Scientist: Which surface does this nanobody cover on its target, the XisI protein from Gemmata?

The target sequence is MDKLTGYRRAVRHVLDGYASWLARPGSSIRYEVVFDPVLDHFELVRFGWDGGRRVHGVMFHLDIIDGKIWVRYDGTDRPIAEELVRAGVPKGDIVLAEHPPEVRPHTGYGVG

The starting nanobody is EVQLVESGGGLVQAGGSLRLSCVASGITISDSSLAWYRQPPGNERDWVATIWFGNTEYADSVKGRFTVSRDNAKNTLYLQMNSLEPEDTATYYCWDLFENIWGQGTLVTVSS

The predicted pose of the binder on its target:
Amino acid sequence: MDKLTGYRRAVRHVLDGYASWLARPGSSIRYEVVFDPVLDHFELVRFGWDGGRRVHGVMFHLDIIDGKIWVRYDGTDRPIAEELVRAGVPKGDIVLAEHPPEVRPHTGYGVG
Amino acid sequence: EVQLVESGGGLVQAGGSLRLSCVASGITISDSSLAWYRQPPGNERDWVATIWFGNTEYADSVKGRFTVSRDNAKNTLYLQMNSLEPEDTATYYCWDLFENIWGQGTLVTVSS
Repeated sequence: MDKLTGYRRAVRHVLDGYASWLARPGSSIRYEVVFDPVLDHFELVRFGWDGGRRVHGVMFHLDIIDGKIWVRYDGTDRPIAEELVRAGVPKGDIVLAEHPPEVRPHTGYGVG
Repeated sequence: EVQLVESGGGLVQAGGSLRLSCVASGITISDSSLAWYRQPPGNERDWVATIWFGNTEYADSVKGRFTVSRDNAKNTLYLQMNSLEPEDTATYYCWDLFENIWGQGTLVTVSS
């Protein structure tokens, strides 16, 4: 099994874990993984109704580019990069893309 | 069928050492991300260590004391635990990312 296939599985596993962790029984708010392994775009989307109010938003946005996992957006206080490390992804293959490129060398993660 | 079977748990005195084994069947461990987790009594499972290819990562609480390794010829994952503390008391599980399967666990009790 090659490295890229493994990273796609790591992303899927981690996003599924967040979806399960965030879900509340009886809530009309859903958390669904959008998993495109063809273009290597991955998201966790939160949507539904909070009372009479429509809710729709991205909780996570990850891309795989040139063998590295780019964290484009992390909408929680439980960092997804740490979960990717626990799944076995080396820190050098994780890019914290919410930071501008000049900050990335100081994060302990990959630079791109 | 993929199976993971842990062994090597037992009672050990604080400061002592113990080696856990996880024998895999139905998968080739050199191709997968494999991890140790532990579940202290009455608590949730906590990540301990992961090995994937040549990359190893450890939880901060075990760094410098625990070493994860594998023997590809025996298709076996190991966790060498040194300088054990009572807080290390837990049921230890191995986990495989690619098949998303867990072993049944092996109990480690560290006495003071």

Colleague: It covers the target's N-terminus and the helix that follows, out to His13, along with a helix end and loop running from Val85 to Pro90. Numbering is sequential along each chain, with no antibody scheme. Every structure and outcome here is computed, and none is measured.

Scientist: Can the first step, Ser33→Asp/Phe98→Tyr in the binder, be regarded as beneficial?

Colleague: No, it is predicted to be highly detrimental. Ser33 in CDR1 hydrogen-bonds to the backbone of target Ala87, while Phe98 in CDR3 rests against target Met1, Gly6 and Arg9. The variant has no reliable placement, and either replacement could be responsible.

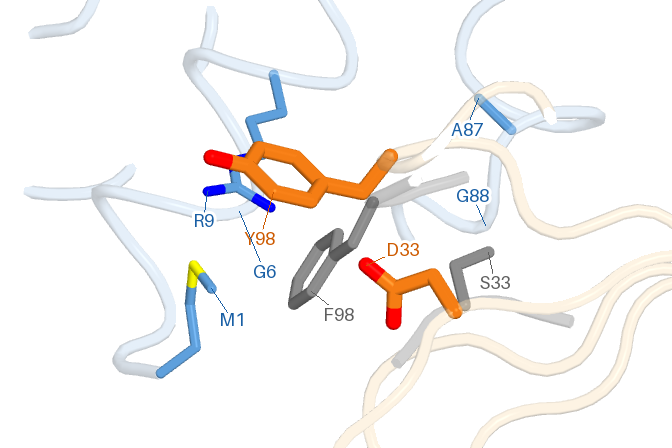
Ser33→Asp/Phe98→Tyr overlaid on the earlier pose near Met1, Gly6, Arg9 and Ala87, with old side chains gray, new ones orange and target residues blue. Each close-up shows one of several predicted models, with close polar atoms joined by dashes; the text counts only contacts that most of the models share.

Scientist: Does Thr50→Pro/Phe98→Pro leave binding intact?

Colleague: No, predicted binding suffers severely. Thr50 in CDR2 leans on target Arg86 and hydrogen-bonds to its backbone. Proline cannot donate a hydrogen bond or supply an aromatic face, which may explain why no dependable complex emerges.

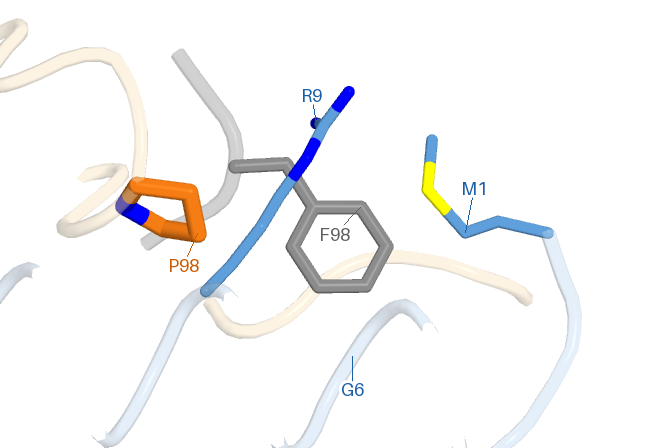
Phe98→Pro overlaid on the earlier pose beside target Met1, Gly6 and Arg9.

Scientist: Is the Phe98→Trp variant expected to keep, gain or lose binding?

Colleague: It is likely to lose binding, and its position becomes uncertain. Tryptophan is still aromatic, but its larger ring may fit poorly against the target helix at Gly6 and Arg9.

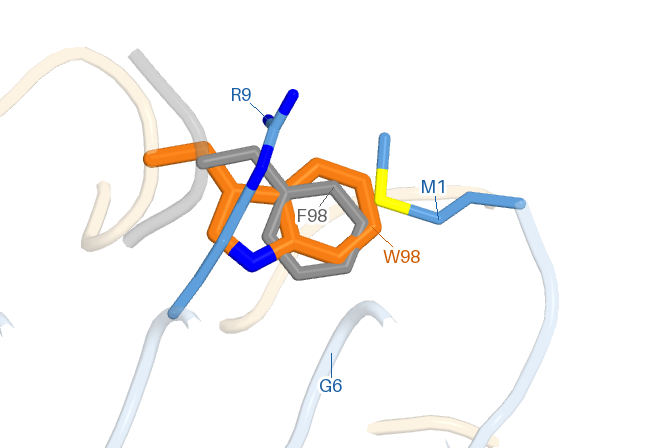
Phe98→Trp with target Met1, Gly6 and Arg9.

Scientist: Does Ser33→Asn/Phe98→Gly make a better or a worse binder?

Colleague: A much worse one in the predictions, with no settled pose. Glycine removes the ring that covers the helix, and asparagine adds bulk beside target Ala87. Their effects cannot be separated, and the starting design remains the current lead.

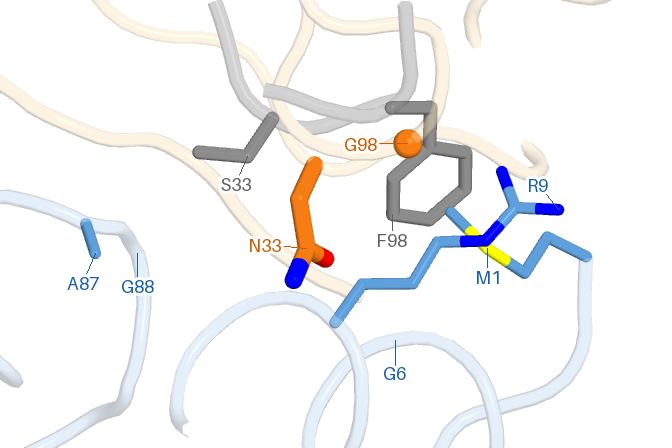
Ser33→Asn/Phe98→Gly with target Met1, Gly6, Arg9, Ala87 and Gly88.

Scientist: Can Asn55→Val be considered helpful?

Colleague: No, it is predicted to do great harm. Asn55 in CDR2 hydrogen-bonds to the backbone of target Gly88 and lies against Pro90. Valine's side chain cannot form that bond, a plausible reason why no convincing arrangement remains.

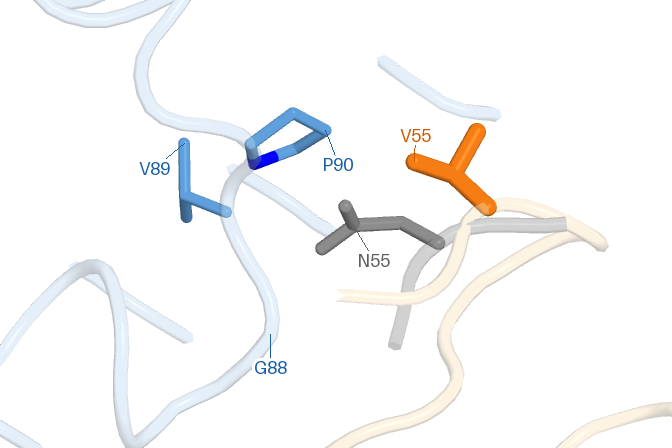
Asn55→Val with target Gly88, Val89 and Pro90.

Scientist: Does binding survive Gly54→Asp?

Colleague: Yes, and it is predicted to improve, so this becomes the current lead. Neither residue at this CDR2 position touches the target consistently, so contacts don't explain the gain. Aspartate might restrain the loop more than glycine does.

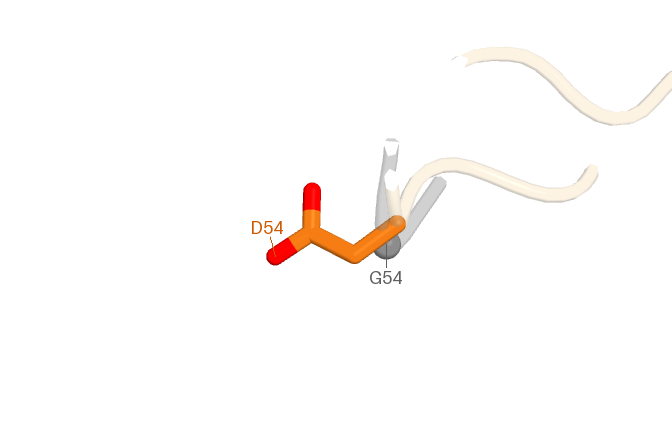
Gly54→Asp, with no target residue near enough to be drawn.

Scientist: On that background, should Phe98→Tyr keep, gain or lose binding?

Colleague: It is expected to lose a great deal. Phenylalanine still lies against target Met1, Gly6 and Arg9, yet adding just a hydroxyl leaves the complex ill-defined. Taken with the tryptophan result, this suggests little tolerance for a larger or more polar ring.

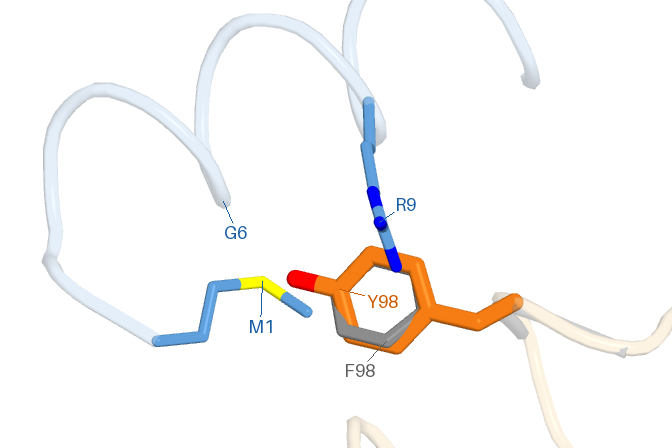
Phe98→Tyr overlaid on the earlier pose beside target Met1, Gly6 and Arg9.

Scientist: Is the binder better or worse with Asp31→Ile/Leu97→Gly?

Colleague: Far worse, as modelled, and it cannot be placed with confidence. Asp31 in CDR1 only grazes target Met1, whereas Leu97 in CDR3 covers Ala10 and His13. Stripping away that hydrophobic cover could be costly, though the isoleucine may contribute too.

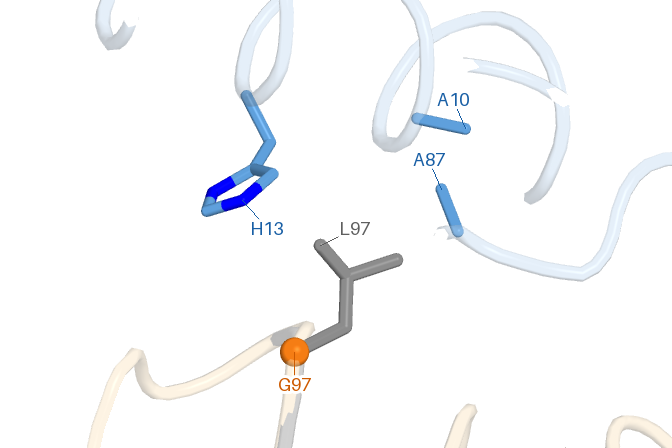
Leu97→Gly overlaid on the earlier pose near target Ala10, His13 and Ala87.

Scientist: Would Ser33→Phe benefit engagement of the target?

Colleague: No, the predicted effect is strongly detrimental, leaving no trustworthy pose. Serine's small hydroxyl reaches the backbone of target Ala87. A phenyl ring gives up that hydrogen bond and probably crowds the target backbone.

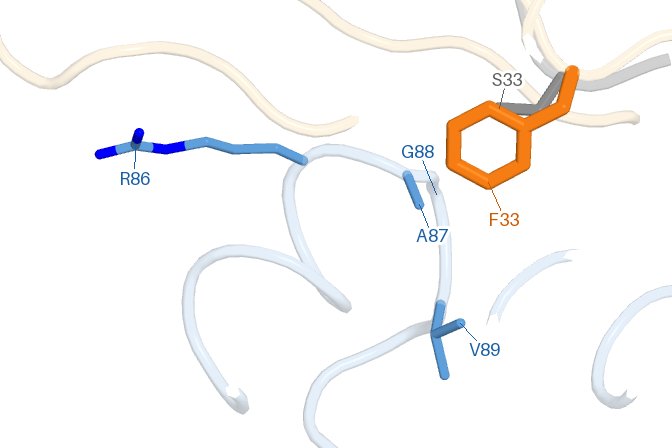
Ser33→Phe overlaid on the earlier pose beside target Arg86, Ala87, Gly88 and Val89.

Scientist: Does Ser33→Leu/Asn55→Leu preserve binding?

Colleague: No, it badly impairs modelled binding, and the interface is unresolved. Both polar partners for the target backbone at Ala87 and Gly88 become hydrocarbon. That would fit a need for hydrogen bonding here, without showing which loss matters more.

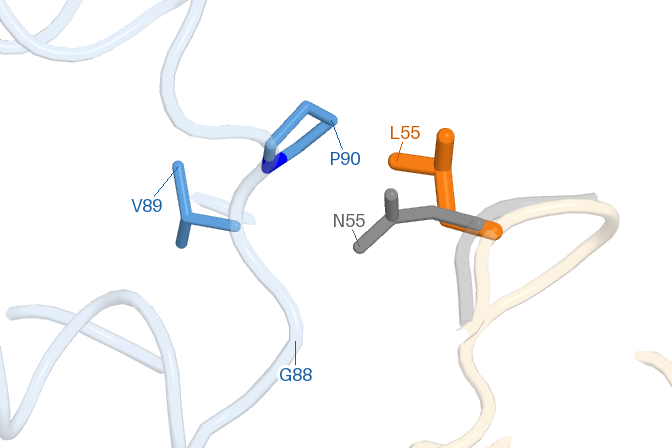
Asn55→Leu overlaid on the earlier pose beside target Gly88, Val89 and Pro90.

Scientist: Is Asn55→Thr likely to keep, gain or lose binding?

Colleague: Likely to lose it, though less than with valine. Threonine stays against target Pro90, but the hydrogen bond to Gly88 disappears, and binder Thr50 stops resting on Arg86. Polarity alone seems insufficient, and asparagine's reach and shape probably matter.

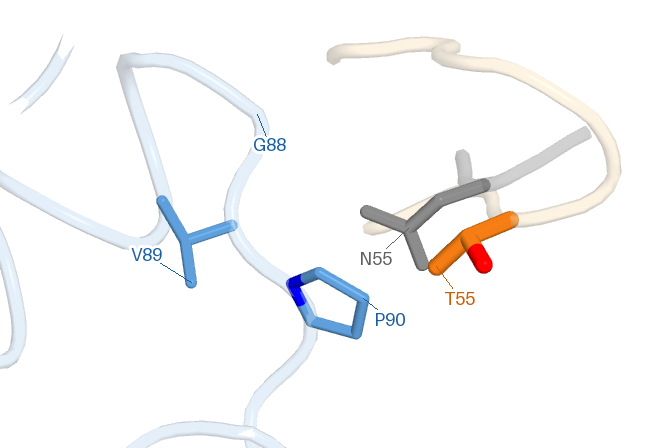
Asn55→Thr with target Gly88, Val89 and Pro90.

Scientist: Does Trp52→Leu/Leu97→Tyr give a better or a worse binder?

Colleague: A better one by prediction, and it becomes the current lead, with Asp54 retained. In CDR2, Leu52 keeps tryptophan's contacts with target Tyr7 and Gly88 but gives up Gly6. Tyr97 trades leucine's packing on Ala10 and His13 for Arg86 and Ala87. It also hydrogen-bonds to the Arg86 backbone and, through its own backbone, to His13.

Elsewhere, binder Asp31 bonds to the backbone of target Met1, Thr50 reaches Ala87 and Phe53 reaches Asp2, while Trp95 leaves His13. The smaller Leu52 may let the binder settle differently, but neither replacement can be credited alone.

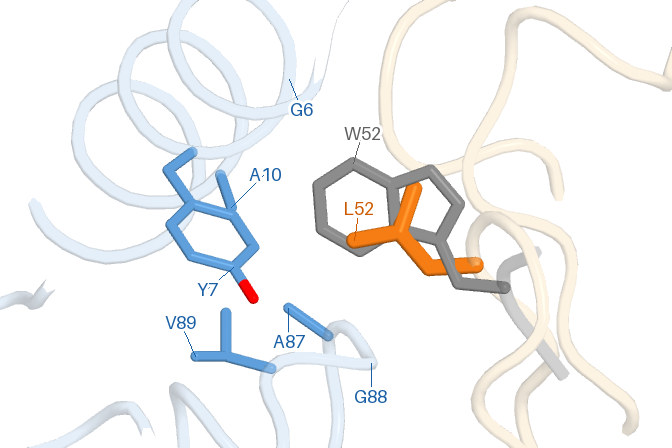
Trp52→Leu with target Gly6, Tyr7, Ala10, Ala87 and Gly88.

Scientist: Can Phe53→Asn/Tyr97→Leu be regarded as beneficial?

Colleague: Yes, it is predicted to help, and this is now the current lead. Phe53 in CDR2 lies across target Asp2, Lys3 and Gly6, whereas Asn53 sits against Met1 and hydrogen-bonds to its backbone. A small amide may suit that exposed chain end. The restored Leu97 gives up Arg86, keeps the backbone bond to His13, and nestles against His13 and Ala87.

Binder Glu57 also gains contact with target Gly88, while Asp31 loses its bond to Met1 and Phe98 leaves Gly6. Tyr97 appears dispensable, though the gain belongs to the pair.

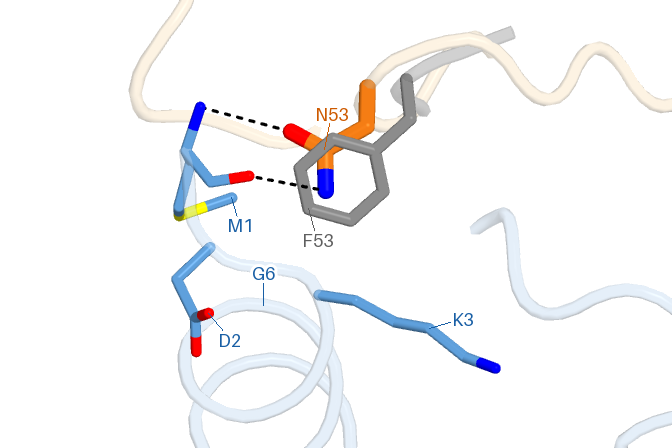
Phe53→Asn with target Met1, Asp2, Lys3 and Gly6.

Scientist: Does Asp31→Thr/Leu97→Lys leave binding intact?

Colleague: No, computed binding falls sharply, with no clear placement. Asp31 now hydrogen-bonds through its backbone to target Arg9. Lysine would bring a positive charge into leucine's spot by His13 and Ala87, which may be unfavorable, although the threonine could share the blame.

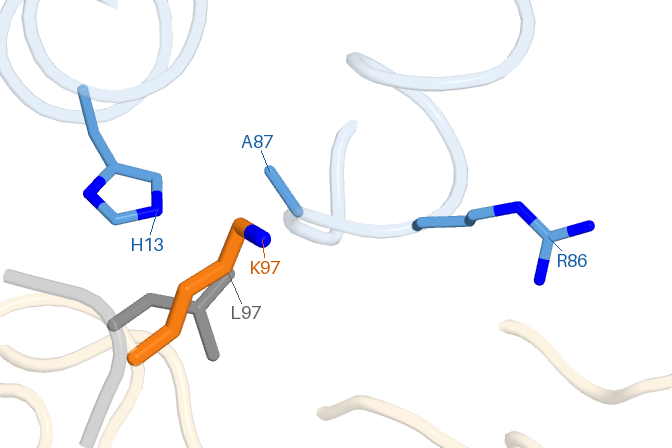
Leu97→Lys with target His13, Arg86 and Ala87.

Scientist: Would Thr50→Tyr keep, gain or lose binding?

Colleague: It is expected to lose heavily, and no credible complex forms. Thr50 fits against target Arg86, Ala87 and Gly88 while bonding to the Arg86 backbone. Tyrosine also has a hydroxyl, but carries it on a ring that is probably too long for this space.

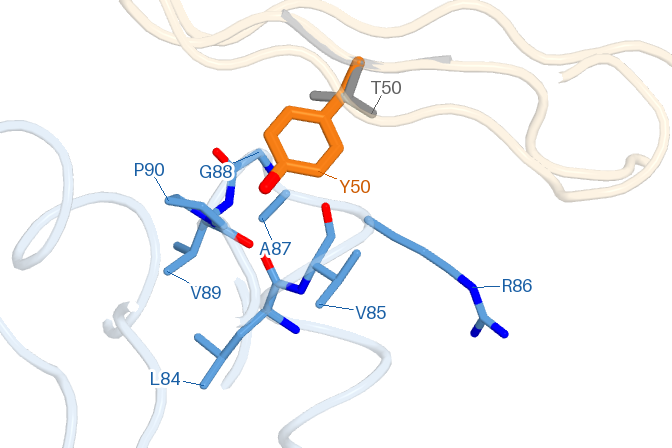
Thr50→Tyr overlaid on the earlier pose beside target Val85, Arg86, Ala87 and Gly88.

Scientist: Is the design a better or a worse binder with Asp31→Gly?

Colleague: Worse, the predictions say. The backbone bond to target Arg9 goes, leaving only glancing contact with Arg9 and Met1, and binder Asn53 loses its hold on Met1. Glycine has the same backbone groups, so the effect is presumably indirect, perhaps through a looser CDR1 or the missing negative charge.

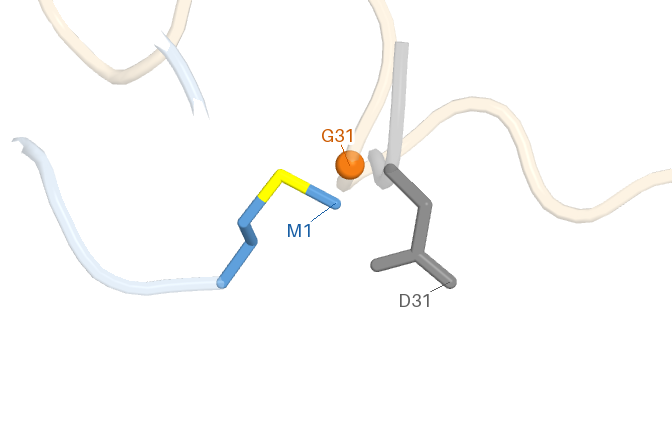
Asp31→Gly with target Met1.

Scientist: Can Asp31→Lys/Asn55→Arg be counted as beneficial?

Colleague: No, it is predicted to be very damaging, and the pose is uncertain. Lysine reverses the charge near target Arg9, and arginine puts a long cation where a compact amide meets Gly88 and Pro90. Either could disturb the fit.

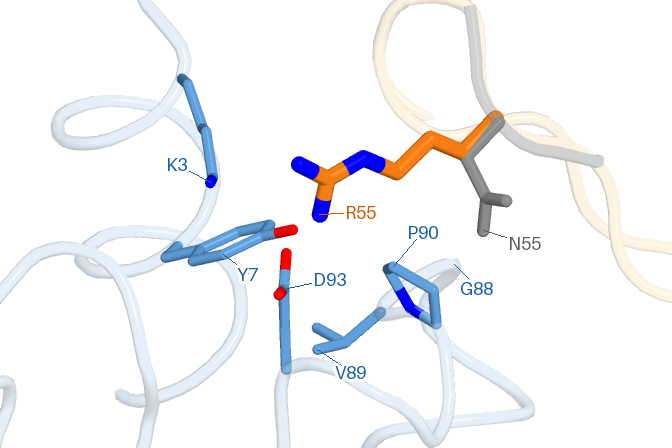
Asn55→Arg overlaid on the earlier pose near target Lys3, Tyr7, Gly88 and Pro90.

Scientist: Which design comes out best overall?

Colleague: The one carrying Trp52→Leu/Phe53→Asn/Gly54→Asp, with every net change in CDR2. Its predicted binding is far better than the starting design's, and its interface is modelled with confidence.

Its sequence is EVQLVESGGGLVQAGGSLRLSCVASGITISDSSLAWYRQPPGNERDWVATILNDNTEYADSVKGRFTVSRDNAKNTLYLQMNSLEPEDTATYYCWDLFENIWGQGTLVTVSS

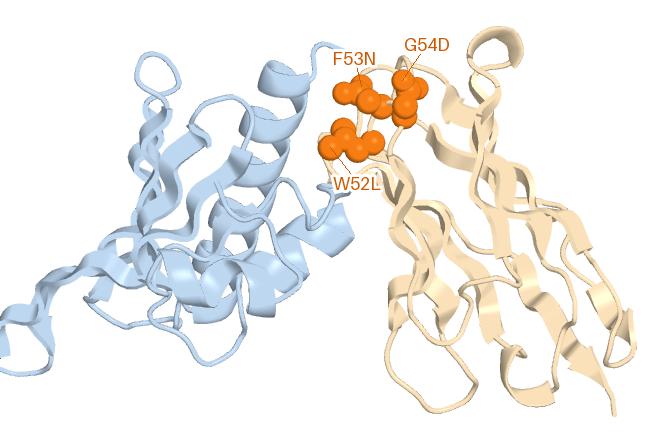
The final complex, with the target pale blue, the binder pale orange and side chains that differ from the start as orange spheres.

Scientist: What does this target want from a binder?

Colleague: The predictions favor compact polar side chains along the target's exposed backbone, with binder Thr50 at Arg86, Ser33 at Ala87 and Asn55 at Gly88. Against the N-terminal helix they favor hydrophobic ones: Phe98 over target Met1, Arg9, Ala10 and His13, Leu97 between His13 and Ala87, and Leu52 at Tyr7 and Gly88.

At the edge they favor binder Asp31 near target Arg9, Asn53 at Met1, and Asp54 despite its lack of steady contact, although support for Leu52 and Asn53 comes only from paired replacements. Binder Trp47 on target Arg86, Glu57 on Val85 and Gly88, Trp95 on His13 and a Glu99 salt bridge to Arg9 complete the interface, but no step tests them.

The predictions argue against bulky rings at binder positions 33 and 50, tyrosine or tryptophan at 98, glycine at 31, and giving up the amide at 55. Added positive charges also fare badly, though only in combination with other replacements.